# Substitutions in a minibinder against archease

The target was the protein archease from Thermogymnomonas acidicola.

Target sequence: MQILLRYEIVDHTADVAVRVFGNTYEELLANSVYAAADLFYDTANLYPVSSTIVDVEGHSVEDVFVEALSRVIYLFETTSVLYFGCDVLYLKEGWSASLELSGSPLPEGAEVRYALKAPTYHMIEISPEKGYAFLVFDV

Starting binder: MMGELRRLLEAEDEKGFKKVLEERRDAAERMFGDTPAGQAVLAQLDEQIEKVPQLFANYREARAAAQ

Computed backbone of the complex, before any changes:
């Protein structure tokens, strides 16, 4: 007797979360970019060879973080450059920021650790007064 | 070098900031200027150079709000 299931629930982890340290919004933003890149590949083995200036904006500081992290993932997907360095040129309420991103292509044959798809607003917390940001990424 | 543009911005050295971007553009043109991909890089650098005055204006607003 053959019994065919119509579907099966597969339990798997589709998210990764990080706590990022810093005492200012700018420090948290730069370290969030570093953390996202470091989730892809061990950035201690990379040297920056490319840079670009990116402008981001939103109605909240959380929007600025999500937009910046989305841009890093997008640039990696479309240009193959992993941007792990971030110098916040300015960050202002209203909300907007200008960032100099720096990074490198991965070495030949490199494997990514986490293939991040997007930052999320899930449990997002940007708290320089507590010394951290909390971020969840889809994988 | 990382941080050079931020230091020029903080010093309010708009001419120096623009000059660094122009030097990057000139280097890119020498290395890639005759390819379609190189032309895209040059267009991006030209846009960054064009936005330098607005970048400095936005920085001054951000600095004033923080005081």
């Amino acid at each position: 007797m053959q019994i065919l299931l119509r579907y099966e629930i597969v339990d798997h982890t589709a998210d990764v979360a990080v706590r990022v340290f810093g005492n200012t919004y700018e420090e948290l933003l730069a370290n969030s970019v570093y953390a996202a890149a470091d989730l892809f590949y061990d950035t201690a083995n990379l040297y920056p060879v490319s840079s670009t200036i990116v402008d981001v904006e939103g109605h909240s500081v959380e929007d600025v973080f999500v937009e910046a992290l989305s841009r890093v993932i997008y640039l990696f997907e479309t240009t193959s450059v992993l941007y792990f360095g971030c110098d916040v040129l300015y960050l202002k309420e209203g909300w907007s920021a200008s960032l100099e991103l720096s990074g490198s292509p991965l070495p030949e044959g490199a494997e990514v650790r986490y293939a991040l798809k997007a930052p999320t607003y899930h449990m997002i917390e940007i708290s320089p007064e507590k010394g951290y940001a909390f971020l969840v990424f889809d994988v | 070098m990382m941080g050079e543009l931020r230091r020029l911005l903080e010093a309010e050295d708009e001419k120096g900031f623009k000059k660094v971007l122009e030097e990057r553009r000139d280097a890119a043109e020498r290395m890639f200027g005759d390819t379609p991909a190189g032309q895209a890089v040059l267009a991006q650098l030209d846009e960054q150079i064009e936005k330098v005055p607005q970048l400095f204006a936005n920085y001054r607003e951000a600095r004033a709000a923080a005081q």

Every structure and every effect on binding described here came from computation, and none was measured in an experiment.

## Design 1: Q48F

For the Q48F variant, we expected weaker binding than for the parent, the best design so far and at this point the starting binder. The substitution replaced a polar amide in the binder's third helix with an aromatic ring. Neither sequence could be placed on the target with confidence, so there were no reliable contacts to explain the difference.

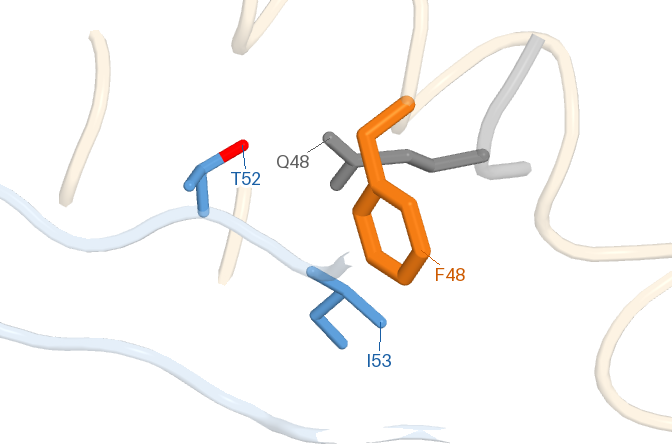
Q48F near target T52 and I53, with the old side chain in gray, the new one in orange and target residues in blue. Dashes in these pictures mark polar contacts in a single prediction; the text goes by what most predictions agree on, which may be fewer bonds.

## Design 2: Y59K

With Y59K, predicted affinity fell below the parent's. Farther along the same helix, an aromatic side chain gave way to a long, flexible, positively charged one. The binder's position on the target remained uncertain, which left the cause open.

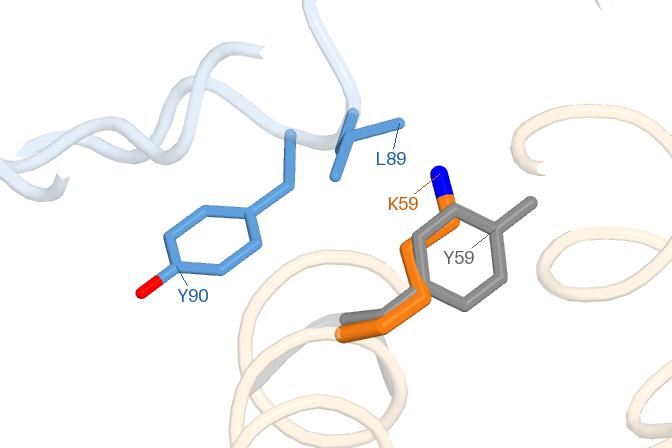
Y59K, shown with target L89 and Y90.

## Design 3: Y59E

Scoring Y59E suggested poorer binding to the target. This put a negative charge where the previous design had a positive one, again without producing a dependable complex. Since both signs did worse than tyrosine, a simple need for a complementary charge at position 59 seemed unlikely.

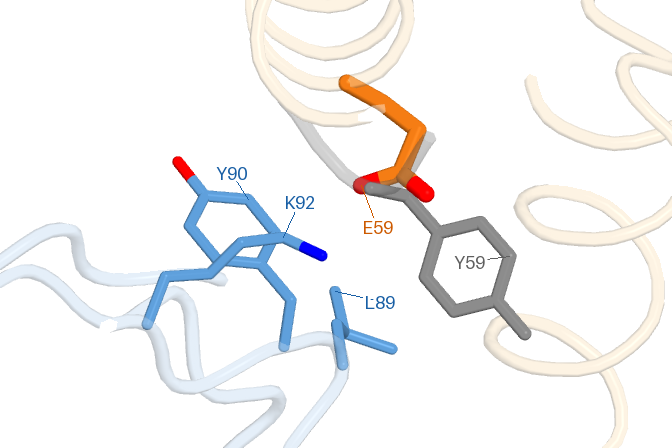
Y59E alongside target L89, Y90 and K92.

## Design 4: N58D

We expected the N58D variant to bind more weakly than the parent. Aspartate keeps nearly the shape of asparagine, but adds a charge and gives up the amide's ability to donate hydrogen bonds. Either change in helix 3 could have mattered, and the models were too uncertain to say which.

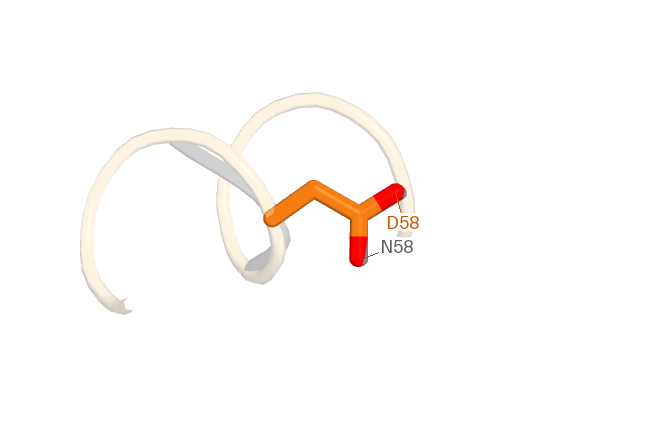
N58D, with the old binder superimposed on the new pose and no target residue near enough to draw.

## Design 5: R6Y

R6Y lowered the predicted affinity relative to the parent. Here the binder's first helix lost a positive charge and gained a phenolic ring. Neither version docked convincingly, so I could not trace the loss to a particular target residue.

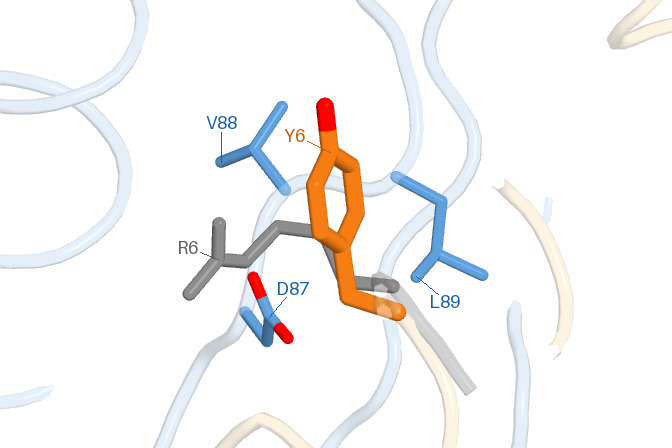
R6Y beside target D87, V88 and L89.

## Design 6: E61D

The calculation for E61D suggested essentially unchanged binding. The substitution kept the negative charge in helix 3 and shortened the side chain by one methylene. With the binding mode still unresolved, the tie said little about how far that charge needed to reach, and the parent was kept.

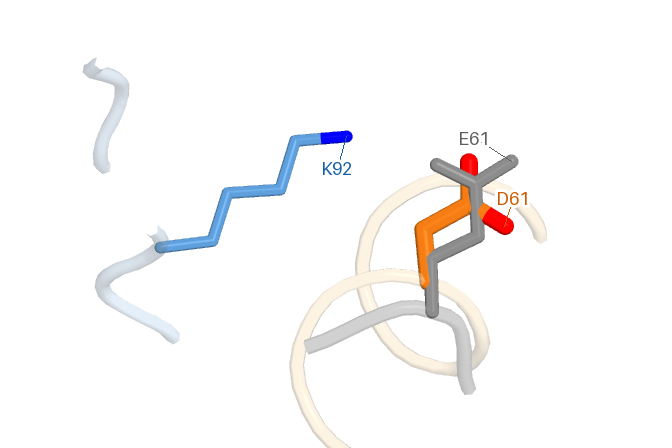
E61D, shown with target K92.

## Design 7: E61R

For E61R, we expected binding to be weaker than the parent's. Arginine reversed the charge and added length and bulk. Set against the tolerated aspartate, this hinted that position 61 disliked a positive or a large side chain, though there was no trustworthy pose in which to check.

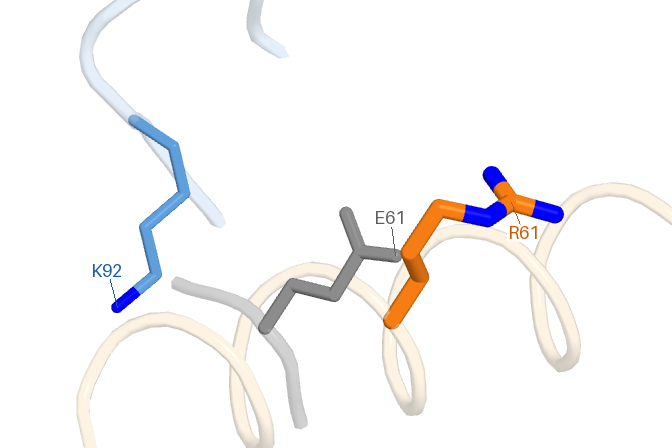
E61R next to target K92.

## Design 8: Y59S

Predicted affinity improved with Y59S, and this design became the parent. For the first time the binder settled into a credible position on the target. Yet S59 only grazed target L89 and Y90, two neighboring strand residues, so its own contacts hardly accounted for the gain.

My reading was that removing the ring let helix 3 approach the strand, which the fairly long lysine and glutamate had not allowed. In this pose, binder A62 rested against target K92, binder E61 formed a salt bridge with that same lysine, and binder L9 lay against target L89.

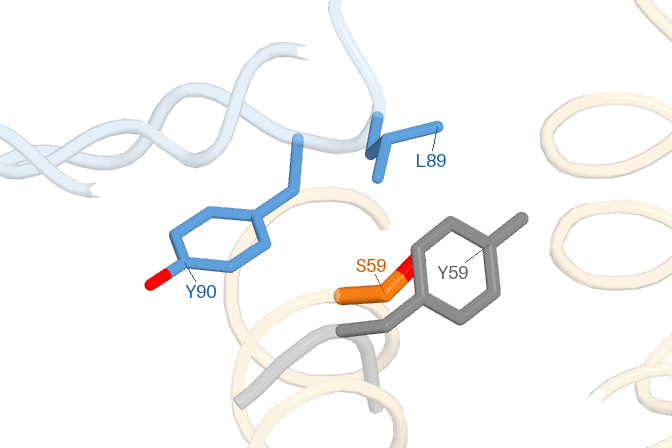
Y59S together with target L89 and Y90.

## Design 9: A62E

Scoring A62E suggested much poorer binding than for the Y59S parent. The alanine, about a helical turn beyond S59, had packed against target K92, and with glutamate the complex was no longer reliably predicted. An acid beside a lysine can look attractive on paper, but a spot that fits a methyl group may have no room for a longer side chain and the water its charge needs.

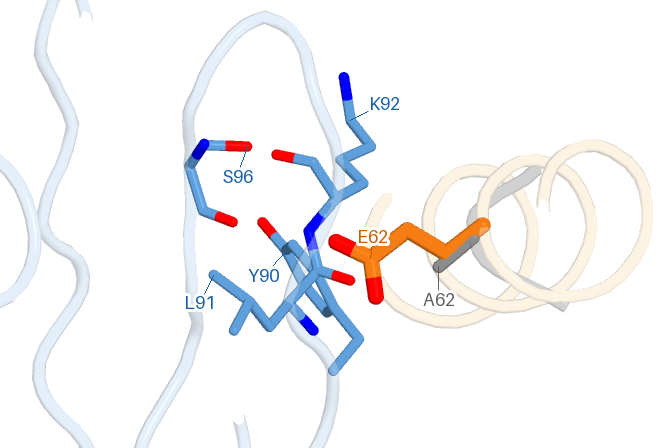
A62E superimposed on the earlier design's pose, with target Y90, L91, K92 and S96.

## Design 10: A62M

We expected A62M to bind far more weakly than the parent. Methionine is uncharged and flexible, and could in principle have extended the alanine's nonpolar contact with target K92. Instead the pose again became uncertain. Since an acidic and a hydrophobic replacement both fared badly, size was the likeliest common cause.

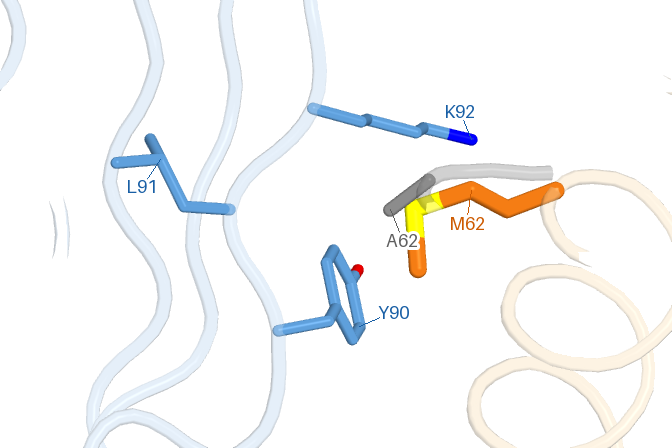
A62M amid target Y90, L91 and K92.

## Design 11: E61M

E61M retained roughly the parent's predicted affinity. The glutamate's salt bridge to target K92 gave way to a glancing contact between methionine and that lysine. The ion pair was therefore probably worth little, as is often the case on a surface where water competes for both charges. With nothing gained, E61 stayed.

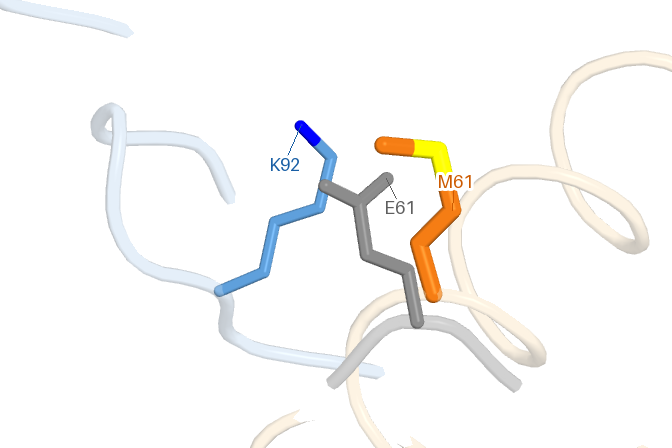
E61M, drawn with target K92.

## Design 12: S59L

The prediction for S59L pointed to much poorer binding. Serine had only brushed target L89 and Y90, and those side chains might have seemed good partners for a leucine. But the variant had no well-defined placement on the target. I inferred that the light contact reflected a narrow gap, too small for a branched hydrophobic group.

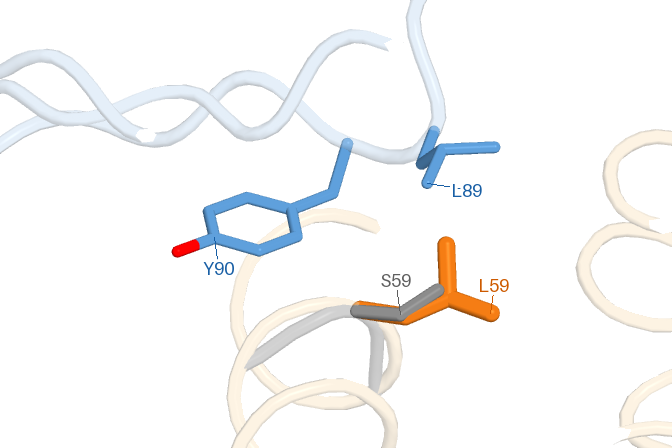
S59L overlaid on the earlier design's pose, with target L89 and Y90.

## Design 13: S59Q

For S59Q, we expected binding far weaker than the parent's. Glutamine kept the position polar and neutral while making it longer, and the pose that had set serine beside target L89 and Y90 could no longer be trusted. Polarity alone was evidently not enough. Of the six residues seen at position 59, only the smallest gave a convincing complex.

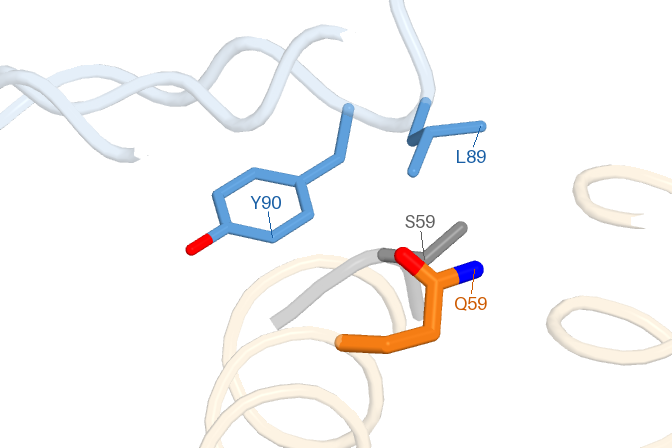
S59Q in the vicinity of target L89 and Y90.

## Design 14: L9Q

Predicted affinity dropped sharply with L9Q. In the parent, this leucine in helix 1 packed against target L89, and with glutamine the binder lost its defined position. An amide is a poor partner for a leucine side chain, because covering it costs hydrogen bonds to water and offers none in return. The loss of a well-fitted nonpolar contact seemed the likely explanation.

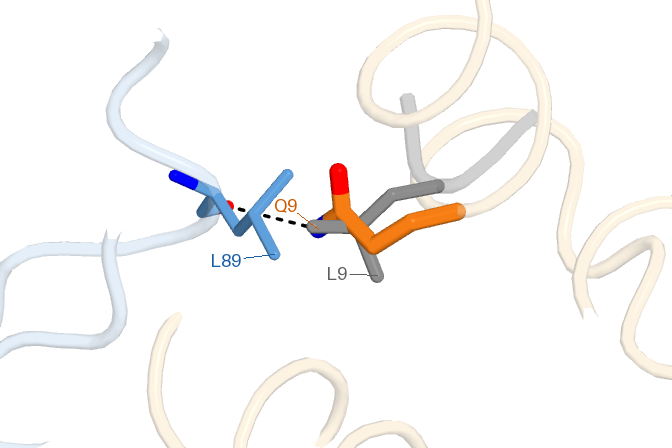
L9Q, shown with target L89.

## Design 15: E61Y

Scoring E61Y suggested poorer binding than the parent's. The salt bridge with target K92 was given up, and the docking became unreliable. Methionine had dispensed with that bridge at no clear cost, so the tyrosine's bulk was the more plausible problem. That also fitted the earlier results, in which small aspartate was tolerated and large arginine was not.

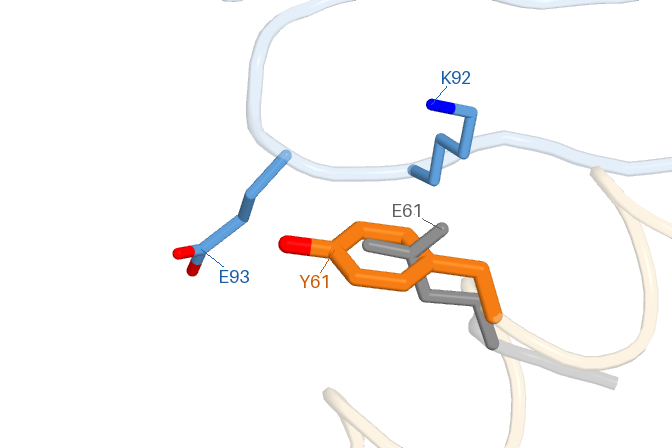
E61Y near target K92 and E93.

## Design 16: R24Q

We expected R24Q to bind far more strongly than the parent, and it was carried forward with Y59S. R24, in the binder's second helix, had formed a salt bridge with target E100, whereas the glutamine made only slight contact with target S51 and E100.

The gains appeared elsewhere along helix 2, where binder L21 now packed against target I53, binder M31 against target V49, and binder F32 against target S50. The long arginine may have propped the helix away from this strand. If so, giving up one ion pair allowed three hydrophobic side chains to settle onto the target.

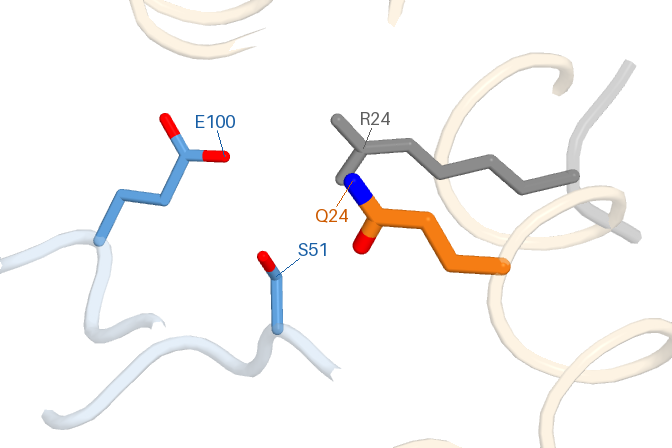
R24Q alongside target S51 and E100.

## Design 17: Q48W

With Q48W, predicted affinity fell far below that of the R24Q/Y59S parent. Binder Q48 had lain against target I53, and tryptophan left the complex without a dependable pose. Although isoleucine is a reasonable partner for an aromatic ring, the indole probably needed more space than was available. Phenylalanine had also done worse here in the starting binder, consistent with a site unsuited to large rings.

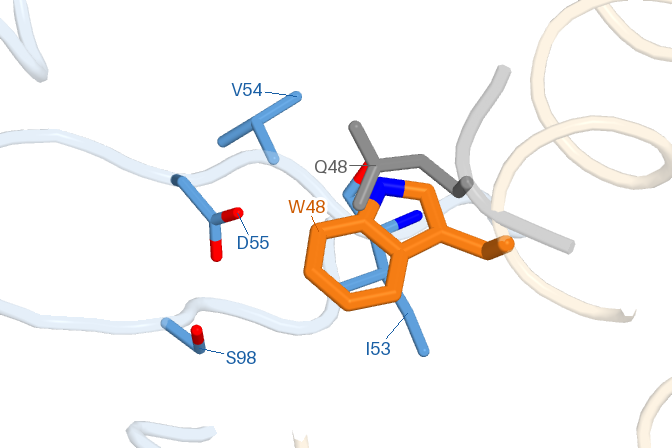
Q48W, shown with target I53, V54, D55 and S98.

## Design 18: L9I

The calculation for L9I suggested much poorer binding. Isoleucine still packed against target L89, but the surrounding interface shifted. Binder G3 gained a backbone hydrogen bond to target D87, binder K51 a salt bridge with target D55, and binder L55 a contact with target Y90. Meanwhile, binder L5 and L21 came away from target I53, and binder M31 from target V49.

Isoleucine branches closer to the backbone than leucine, which may have changed how the binder sat and cost it more in nonpolar packing than the new contacts repaid. Taken with L9Q, this suggested that position 9 needed leucine's shape as well as its hydrophobicity.

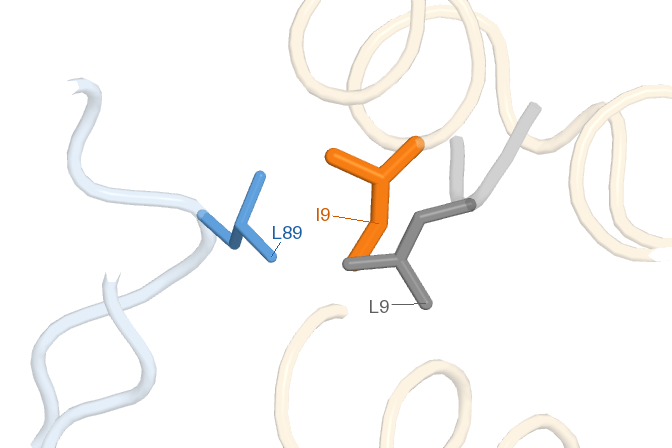
L9I beside target L89.

## Design 19: Q48N

For Q48N, we expected binding to be far stronger than the parent's, and the substitution was kept. Like the glutamine, the asparagine packed against target I53, but it also hydrogen-bonded to target T52 and to the backbone of I53. Shortening the side chain by one methylene apparently put the amide in register with the strand's polar groups, an arrangement neither aromatic replacement could have reproduced.

Some packing was lost, between binder M2 and target D87, binder A40 and target T79, and binder Q44 and target T52. The new hydrogen bonds seemed to more than make up for it.

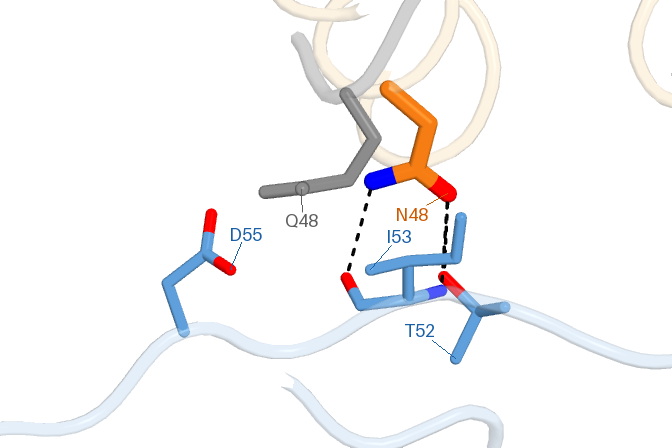
Q48N together with target T52, I53 and D55.

## The resulting binder

The best design overall was R24Q/Q48N/Y59S. It had a confidently modelled interface and was predicted to bind far better than the starting binder.

Final binder: MMGELRRLLEAEDEKGFKKVLEEQRDAAERMFGDTPAGQAVLAQLDENIEKVPQLFANSREARAAAQ

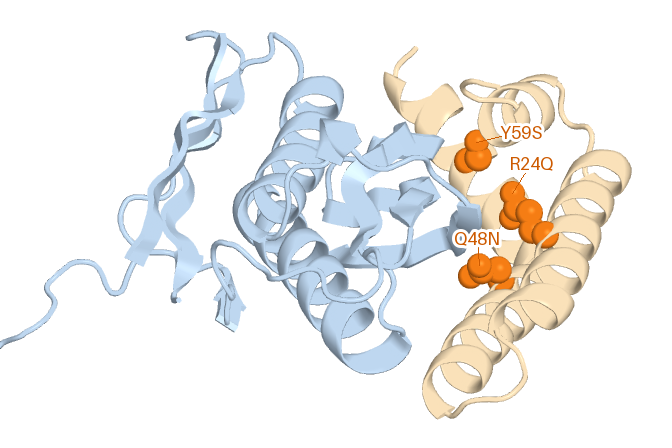
The whole final complex, with the target in pale blue, the binder in pale orange and the side chains that differ from the start as orange spheres.

## What this target wants from a binder

The predictions favored close nonpolar packing on the target's strands. Target I53 was the hub, contacted by binder L5, F17, L21, N48 and L55. Position 48 did best as a short amide, able to hydrogen-bond to target T52 and the I53 backbone. In helix 2, binder M31 covered target V49 and binder F32 lay against target S50, V81 and P105. This packing came with glutamine in place of arginine at position 24. Binder A37, V41 and Q44 extended the interface onto target helix residues T79 and L75, though these positions were never varied.

Along the strand from target D87 to K92, the models favored leucine at binder position 9, against target L89, and small side chains at 59 and 62, namely serine and alanine. Binder R6 formed a salt bridge with target D87, and binder N58 hydrogen-bonded to target Y90. Both were worth keeping, with the caveat that their replacements were tried only before there was a reliable pose. Position 61, facing target K92, was more forgiving and accepted glutamate or methionine.

The predictions argued against aromatic rings at 48, larger side chains at 59 and 62, glutamine or isoleucine at 9, and arginine or tyrosine at 61. They also gave no reason to protect every salt bridge, since the one to target K92 proved dispensable and the one to target E100 was lost in a large computed gain. All three retained substitutions made a side chain smaller, which suggested that this surface rewards a binder that can lie close against it.